# Editing a minibinder against an Enterocloster PTS subunit IIA

The target, PTS lactose/cellobiose transporter subunit IIA from Enterocloster: MDWDIIVCTIVANAGESRSASLAAIEAAGDDDFEAAERLMQESEKAYLLAHEAHMEILKRAAGDDPVPMNFLIVHAATHLSNAEVTKDLARQMISILKKRR

The starting minibinder, 76 residues: SNYENMSEEEILQLLKDGKFKEAIEALKNYLEKTAGGSEEFKPAAERALKKLRKEGDSEDAKVLIARIERQLARMQ

The predicted pose of the binder on its target:
């Protein structure tokens, strides 16, 4: 397992998810709810890639893998959590913006 | 006013009050406070980019390279 590539898969795809969620809120603020939904779907796809990579690490870490790699994994997990919160808040904010029409 | 340290509920209330720009700014501040630091990521990213560029031109590798580069730019 290449730990550098897996950690970057988590962090970079979490970053893509966060960026897409923020862009979706901006689109909804411009009343473009079709673009907002497309961007939330992109956010969800990137989040799932990050989540799947994180689950693979946890599966291997539960086996015989050494604890020292877990420091980078813990750091990567904060980006995954950040992306999840952003995604959830963006959906709530878009819902609020739709209701104000 | 300064929108640091807002809770999720307070951010949503800004939006309900019609304060869209303020809600976005408060959200970005909230996310910066909950995100991890970047010093450990940069060396791992540089090593990963070197390996991925060697793997050739697969579409999956190109997409991941671009995403890593964007993430490094976001952390600047």
């Amino acid at each position: 397992m290449d730990w550098d590539i897996i950690v970057c898969t988590i962090v970079a795809n979490a970053g893509e998810s966060r960026s897409a969620s923020l862009a979706a809120i901006e689109a909804a603020g411009d009343d473009d709810f079709e673009a907002a939904e497309r961007l939330m779907q992109e956010s969800e796809k990137a989040y799932l890639l990050a989540h799947e990579a994180h689950m693979e690490i946890l599966k291997r870490a539960a086996g015989d893998d050494p604890v020292p790699m877990n420091f980078l994994i813990v750091h990567a997990a904060t980006h995954l959590s950040n992306a999840e919160v952003t995604k959830d808040l963006a959906r709530q904010m878009i819902s609020i913006l739709k209701k104000r029409r | 006013s300064n929108y640091e340290n807002m809770s999720e509920e307070e951010i949503l209330q800004l939006l309900k009050d019609g304060k869209f720009k303020e809600a976005i700014e408060a959200l970005k501040n909230y996310l910066e406070k909950t995100a991890g630091g970047s010093e450990e990521f940069k060396p791992a990213a540089e090593r990963a980019l070197k390996k991925l560029r060697k793997e050739g031109d697969s579409e999956d590798a190109k997409v991941l390279i671009a995403r890593i580069e964007r993430q490094l730019a976001r952390m600047q």

The site was mostly helical. Binder helices 1 and 2 covered a hydrophobic patch formed by target L22, I25, L89, M93, I96 and L97. Binder helix 3 lay on target I5, C8 and V11, beside the acidic D2 and D4, while helix 4 presented arginines to target E16.

All structures and binding verdicts here were predictions from modeling, with nothing measured. Each variant was built on and compared with the best design so far, called the reference.

## Variant 1

F41M with M75F was predicted to be damaging. On binder helix 3, the phenylalanine had rested on target C8 and V11; methionine left C8 and spread to target V7, L72 and H75. Binder F75 found no lasting partner, and binder R67 lost its salt bridge to target E16. Neither edit could be blamed alone, and the starting design remained the reference.

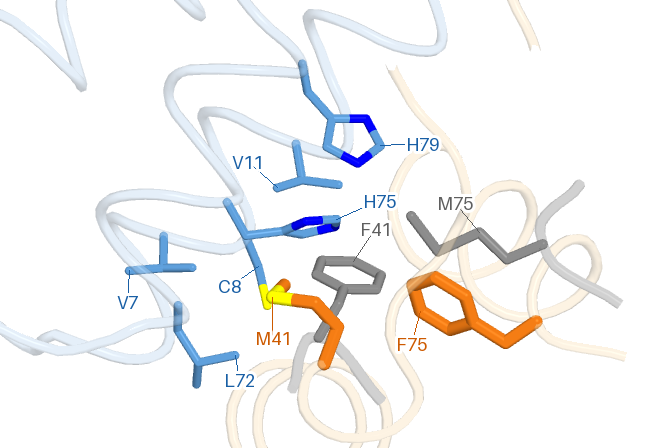
F41M and M75F near target C8, V11, L72 and H75, with old side chains gray, new ones orange and target residues blue. The close-ups each come from a single predicted structure, whose polar contacts are dashed; only those that persist from model to model count as bonds in the text.

## Variant 2

L31F, E40Q, I68V and Q71E gave a far poorer predicted binder. In binder helix 2, F31 kept leucine's contact with target R18 but lost target T86 and the backbone hydrogen bond to target N82, perhaps because the ring fitted badly. On helix 4, E71 formed a salt bridge with target R18 and V68 added target A12, while binder R74 lost target G15 and E16.

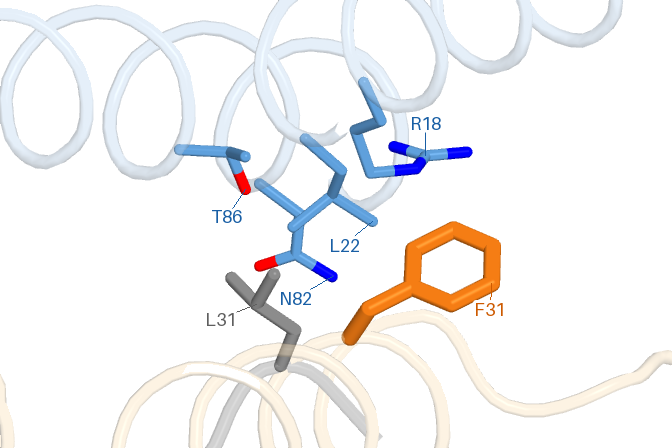
L31F beside target R18, L22, N82 and T86.

## Variant 3

E8V, G37Q, Q71V and M75Y were predicted to be tolerated, leaving the reference unchanged. Binder V8 still lay against target L89, suggesting that this contact needed no charge. Binder V71 kept target A12 but let go of V11, and binder Q37 and Y75 only grazed target H75. The salt bridges from binder R67 and R74 to target E16 disappeared without a net penalty.

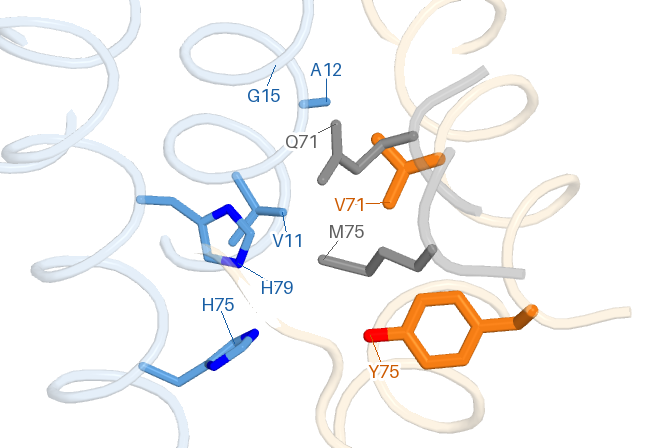
Q71V and M75Y with target V11, A12 and H75.

## Variant 4

The pair Y30F and E40Q was predicted to be neutral and was not kept. Without its hydroxyl, the ring at binder position 30 settled against target V85, while binder Q40 loosened its contact with target L72. Both were conservative changes, and the rest of the interface held.

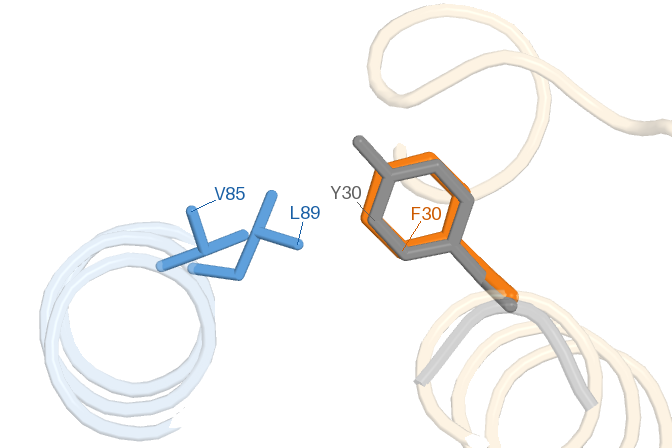
Y30F next to target V85 and L89.

## Variant 5

Combining L31F with F41L was predicted to be severely damaging. Binder F31 now touched target N82, V85 and T86, but left R18 and again lacked the backbone hydrogen bond to N82. Binder L41 exchanged target C8 for L72 and H75. The repeated loss of that bond suggested leucine suited position 31 better, although L31F was never tried alone.

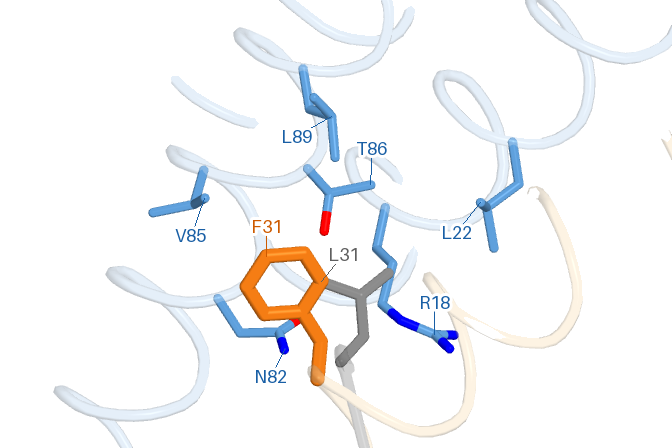
L31F among target R18, N82, V85 and T86.

## Variant 6

L64M and R70E produced a much poorer predicted binder, which could not be placed reliably on the target. In the reference, binder L64 had skimmed target I5, C8, T9 and N13, and binder R70 had paired with target E16. A glutamate facing that acid could have been repelled, but there were no dependable new contacts to confirm it.

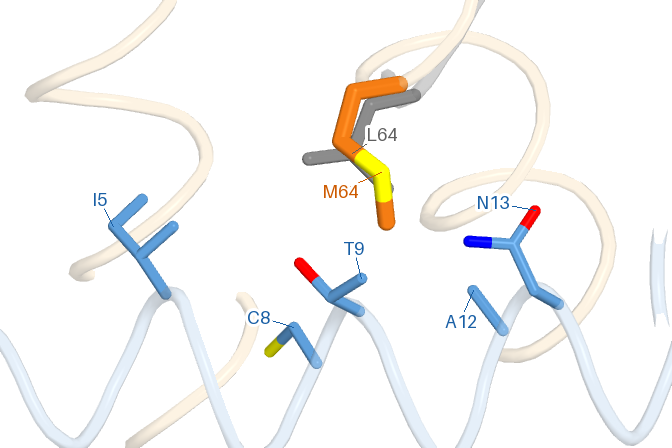
L64M with target I5, C8, T9 and N13.

## Variant 7

Together, I24A, L27A, K28Y and A44V were predicted to be strongly damaging. The alanines on binder helix 2 largely gave up the contacts with target I25 and L22, and binder E8 and L12 came away from target L89. Binder V44 gained target D4, V7, M69 and L72, which apparently could not compensate for uncovering the hydrophobic patch.

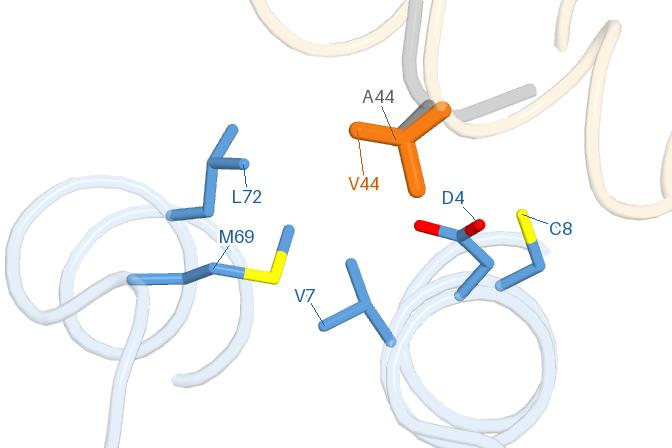
A44V against target D4, V7, M69 and L72.

## Variant 8

The variant with E8G, K16L, A44L and R74E was a poorer predicted binder. Glycine at binder position 8 left little to cover target L89, whereas L16 preserved the lysine's contacts. Binder L44 reached target D4, V7, C8 and L72, and the charge reversal at binder position 74 swapped a salt bridge with target E16 for one with R18. These mixed changes pointed to no single cause.

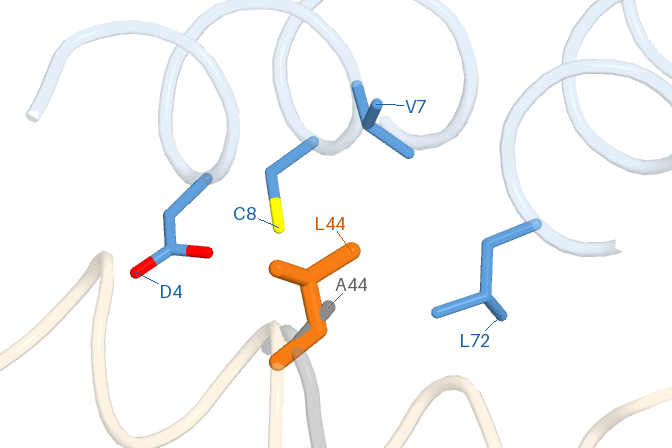
A44L against target D4, V7, C8 and L72.

## Variant 9

A23L, F41L, A48L and L64V were predicted to be highly damaging, and no trustworthy bound arrangement emerged. Binder A48 had sat against target D4, I5 and C8, so leucine there may have been too bulky. The variant also removed the binder's F41 ring from target C8 and V11 and enlarged A23 near target M93, leaving the cause uncertain.

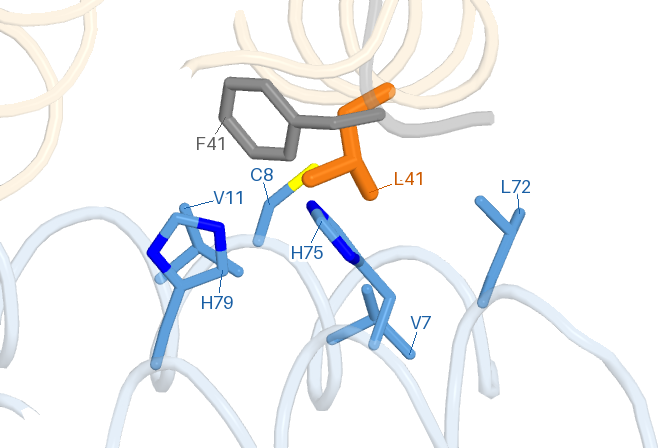
F41L with target C8, V11, L72 and H75.

## Variant 10

F41M, E55Q, Q71M and R74Y were predicted to be tolerated but were not carried forward. Binder M41 reached target V7, L72 and H75 while keeping V11 and, unlike in variant 1, C8. Binder M71 covered target V11 and A12 as glutamine had. Binder Y74 made no persistent contact, another hint that the arginine's bridge to target E16 was dispensable.

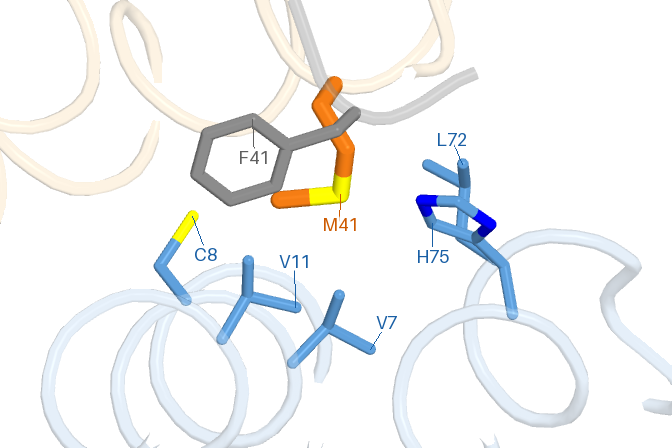
F41M among target V7, C8, V11, L72 and H75.

## Variant 11

With K16Q, G36H, G37N and K51V, the design became a poorer predicted binder. The binder loop gained hydrogen bonds to target H75 and H79, and Q16 behaved like the lysine before it. Binder V51, however, traded salt bridges with target D2 and D4 for contact with I5. Removing a positive charge beside those acids was a plausible cost.

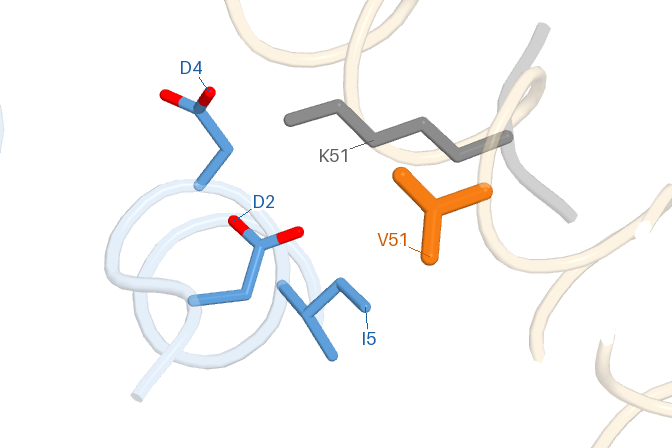
K51V near target D2, D4 and I5.

## Variant 12

F20I plus A48E was predicted to be very damaging. Binder E48 kept alanine's contacts but brought a negative charge close to target D2 and D4, and binder K51 lost its bridge to D4. On helix 2, the smaller I20 no longer reached target I25. Repulsion and thinner hydrophobic cover may both have contributed.

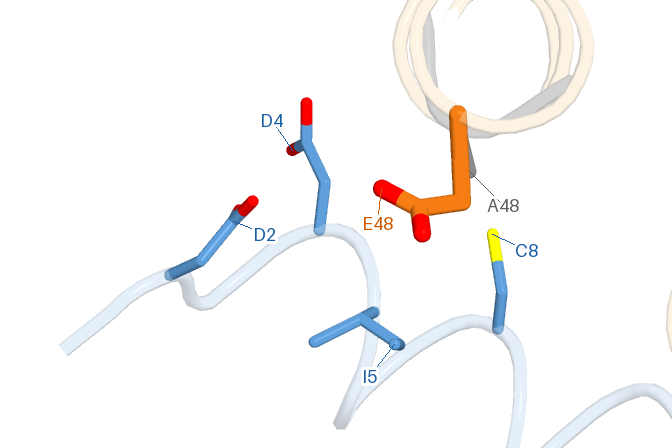
A48E beside target D2, D4, I5 and C8.

## Variant 13

E8D, K16Y, L27N and R74Q made a poorer predicted binder. The polar N27 only brushed target L22, where leucine had nestled. Binder D8 left target L89, Y16 lost target I96 and R100, and Q74 gave up target G15 and E16. Binder L15 also slipped off target L97, suggesting a general loosening over the hydrophobic patch.

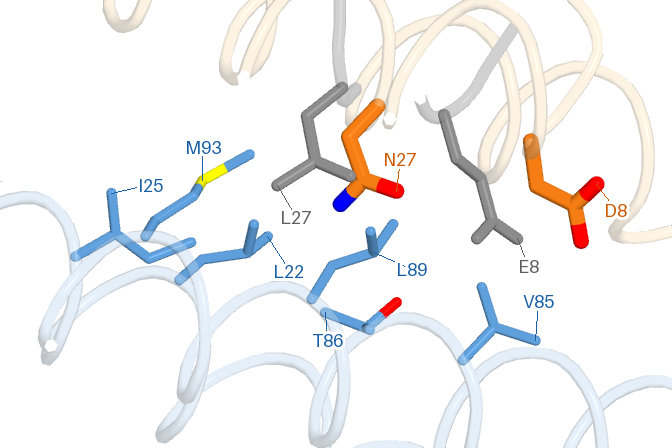
L27N and E8D with target L22, V85, T86 and L89.

## Variant 14

The set L15W, L31I, A48L and R67Y was predicted to be severely damaging, with no reliable placement of the binder. Binder L15 had fitted against target M93, I96 and L97, and R67 had bonded to target N13 and E16. Crowding or lost polar pairing could have been responsible. As in variant 9, A48L came with other edits and remained only a suspect.

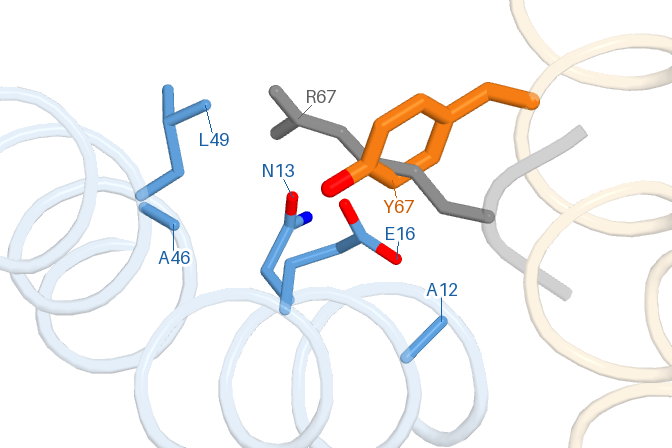
R67Y, laid onto the earlier design's pose, near target A12, N13 and E16.

## Variant 15

A35L, G37P, K51R and Q71E were predicted to be advantageous, and all four entered the new reference. On binder helix 2, A35 had scarcely reached target N82; leucine covered target T78, H79 and N82. Binder R51 kept a salt bridge to target D2, lost that to D4 and added contact with I5, while P37 only grazed target H75.

Binder E71 retained target V11 and A12 and paired its charge with target R18. That bridge had also appeared in the much poorer variant 2, so it guaranteed nothing alone. The gain belonged to the combination, plausibly through fuller packing and matched charges.

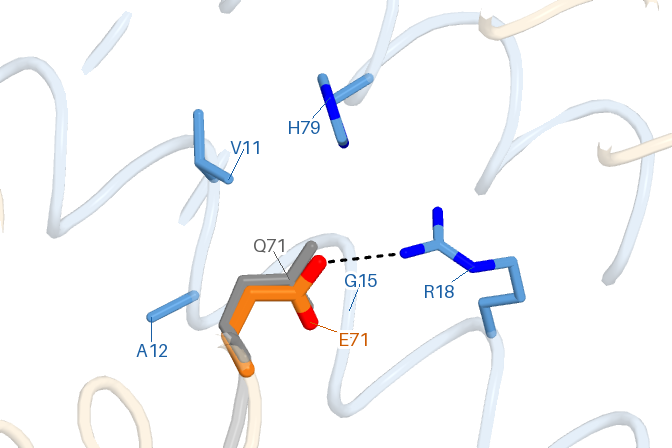
Q71E with target V11, A12 and R18.

## Variant 16

Adding E8P and E39P yielded a better predicted binder, which became the reference. Binder P8 kept the contact with target L89, and loop position 39 still had no regular partner, but neighboring S38 gained a hydrogen bond to target H75. Proline restricts the backbone and may have steadied the loop. Removing acidic side chains could also have helped, and the edits were not separated.

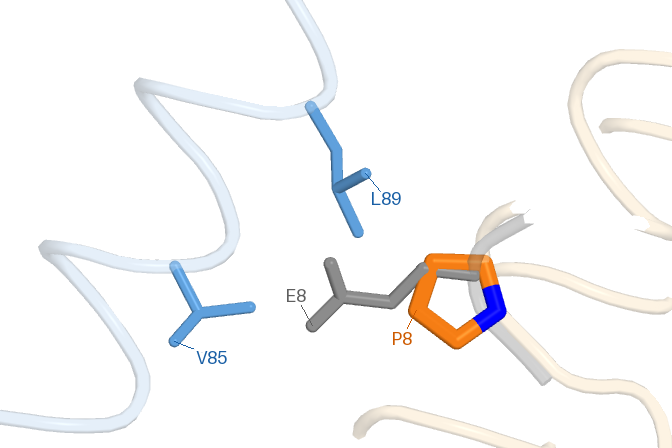
E8P next to target V85 and L89.

## Variant 17

T34H, P37L, A44R and I68V were predicted to be strongly damaging. Binder H34 lost threonine's hydrogen bond to target N82, L35 left target T78, and S38 lost its bonds to target H75 and H79. Binder R44 gained a salt bridge with target D4 and V68 added target A12, but the disruption around the loop seemed to outweigh them.

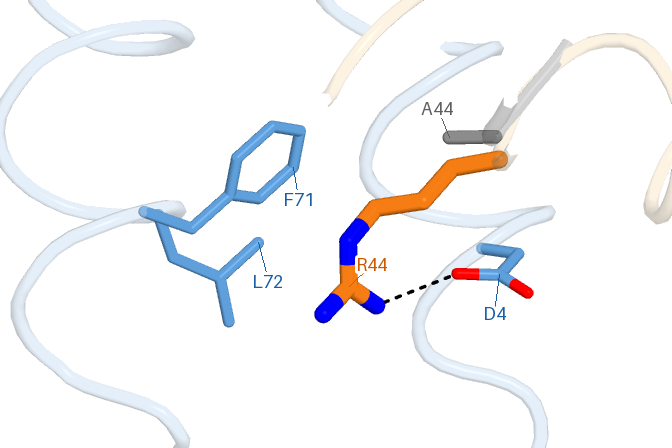
A44R near target D4, F71 and L72.

## Variant 18

L12H, K28W, A44L and R47Q resulted in a far poorer predicted binder. Binder H12 lost target I96, and neighbors L15 and K16 lost target L97 and I96, respectively. Binder Q47 replaced a salt bridge to target D4 with a hydrogen bond. New contacts from W28 to target L22 and from L44 to target D4, V7 and C8 did not rescue the variant, possibly because helix 1 sat less well.

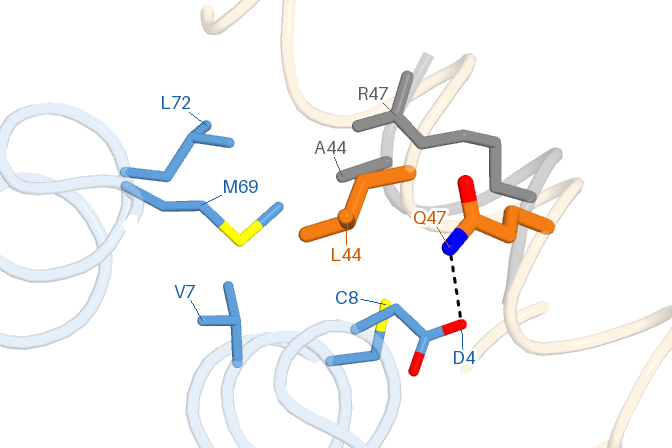
A44L and R47Q with target D4, V7 and C8.

## Variant 19

P8M, F20M, R51K and R70Y were predicted to be highly damaging. Binder M8 still touched target L89, but M20 lost target I25 and E26, K51 lost target I5, and Y70 gave up the salt bridge to target E16. The result echoed variants 6 and 12, suggesting that the ring at 20 and the charge at 70 mattered, without isolating either.

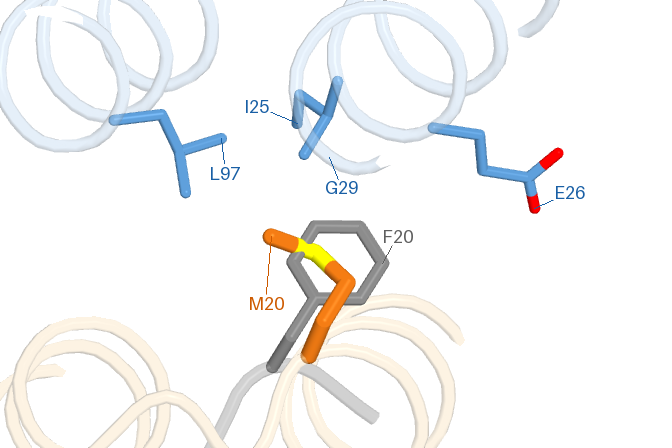
F20M beside target I25, E26, G29 and L97.

## The resulting design and what the target wants

The best predicted binder was variant 16, carrying E8P, A35L, G37P, E39P, K51R and Q71E: SNYENMSPEEILQLLKDGKFKEAIEALKNYLEKTLGPSPEFKPAAERALKRLRKEGDSEDAKVLIARIERELARMQ

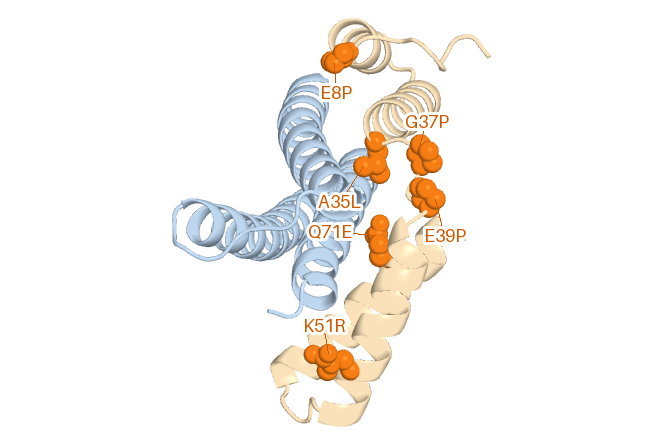
The final complex, with the target pale blue, the binder pale orange and side chains that differ from the start as orange spheres.

Most of the lessons were inferences from grouped edits. Over the target's hydrophobic patch, the predictions favored substantial nonpolar side chains at binder L12, L15, F20, I24 and L27. Around target H75, T78, H79 and N82, they favored leucines at binder 31 and 35, hydrogen-bonding T34 and S38, and a loop containing prolines.

Elsewhere, they favored complementary charges: binder R47 and R51 by target D4 and D2, binder R70 by target E16, and binder E71 by target R18. Near target C8, the preferred design kept a hydrophobic binder F41 and small A44 and A48. Binder positions 8, 71 and 74 were more permissive.

The predictions argued against shrinking the binder's hydrophobic residues or making them polar, placing phenylalanine at 31, enlarging 44 or 48, and putting acids at 48 or 70. Extra contacts alone were a poor guide, since many variants gained some and were still poorer predicted binders.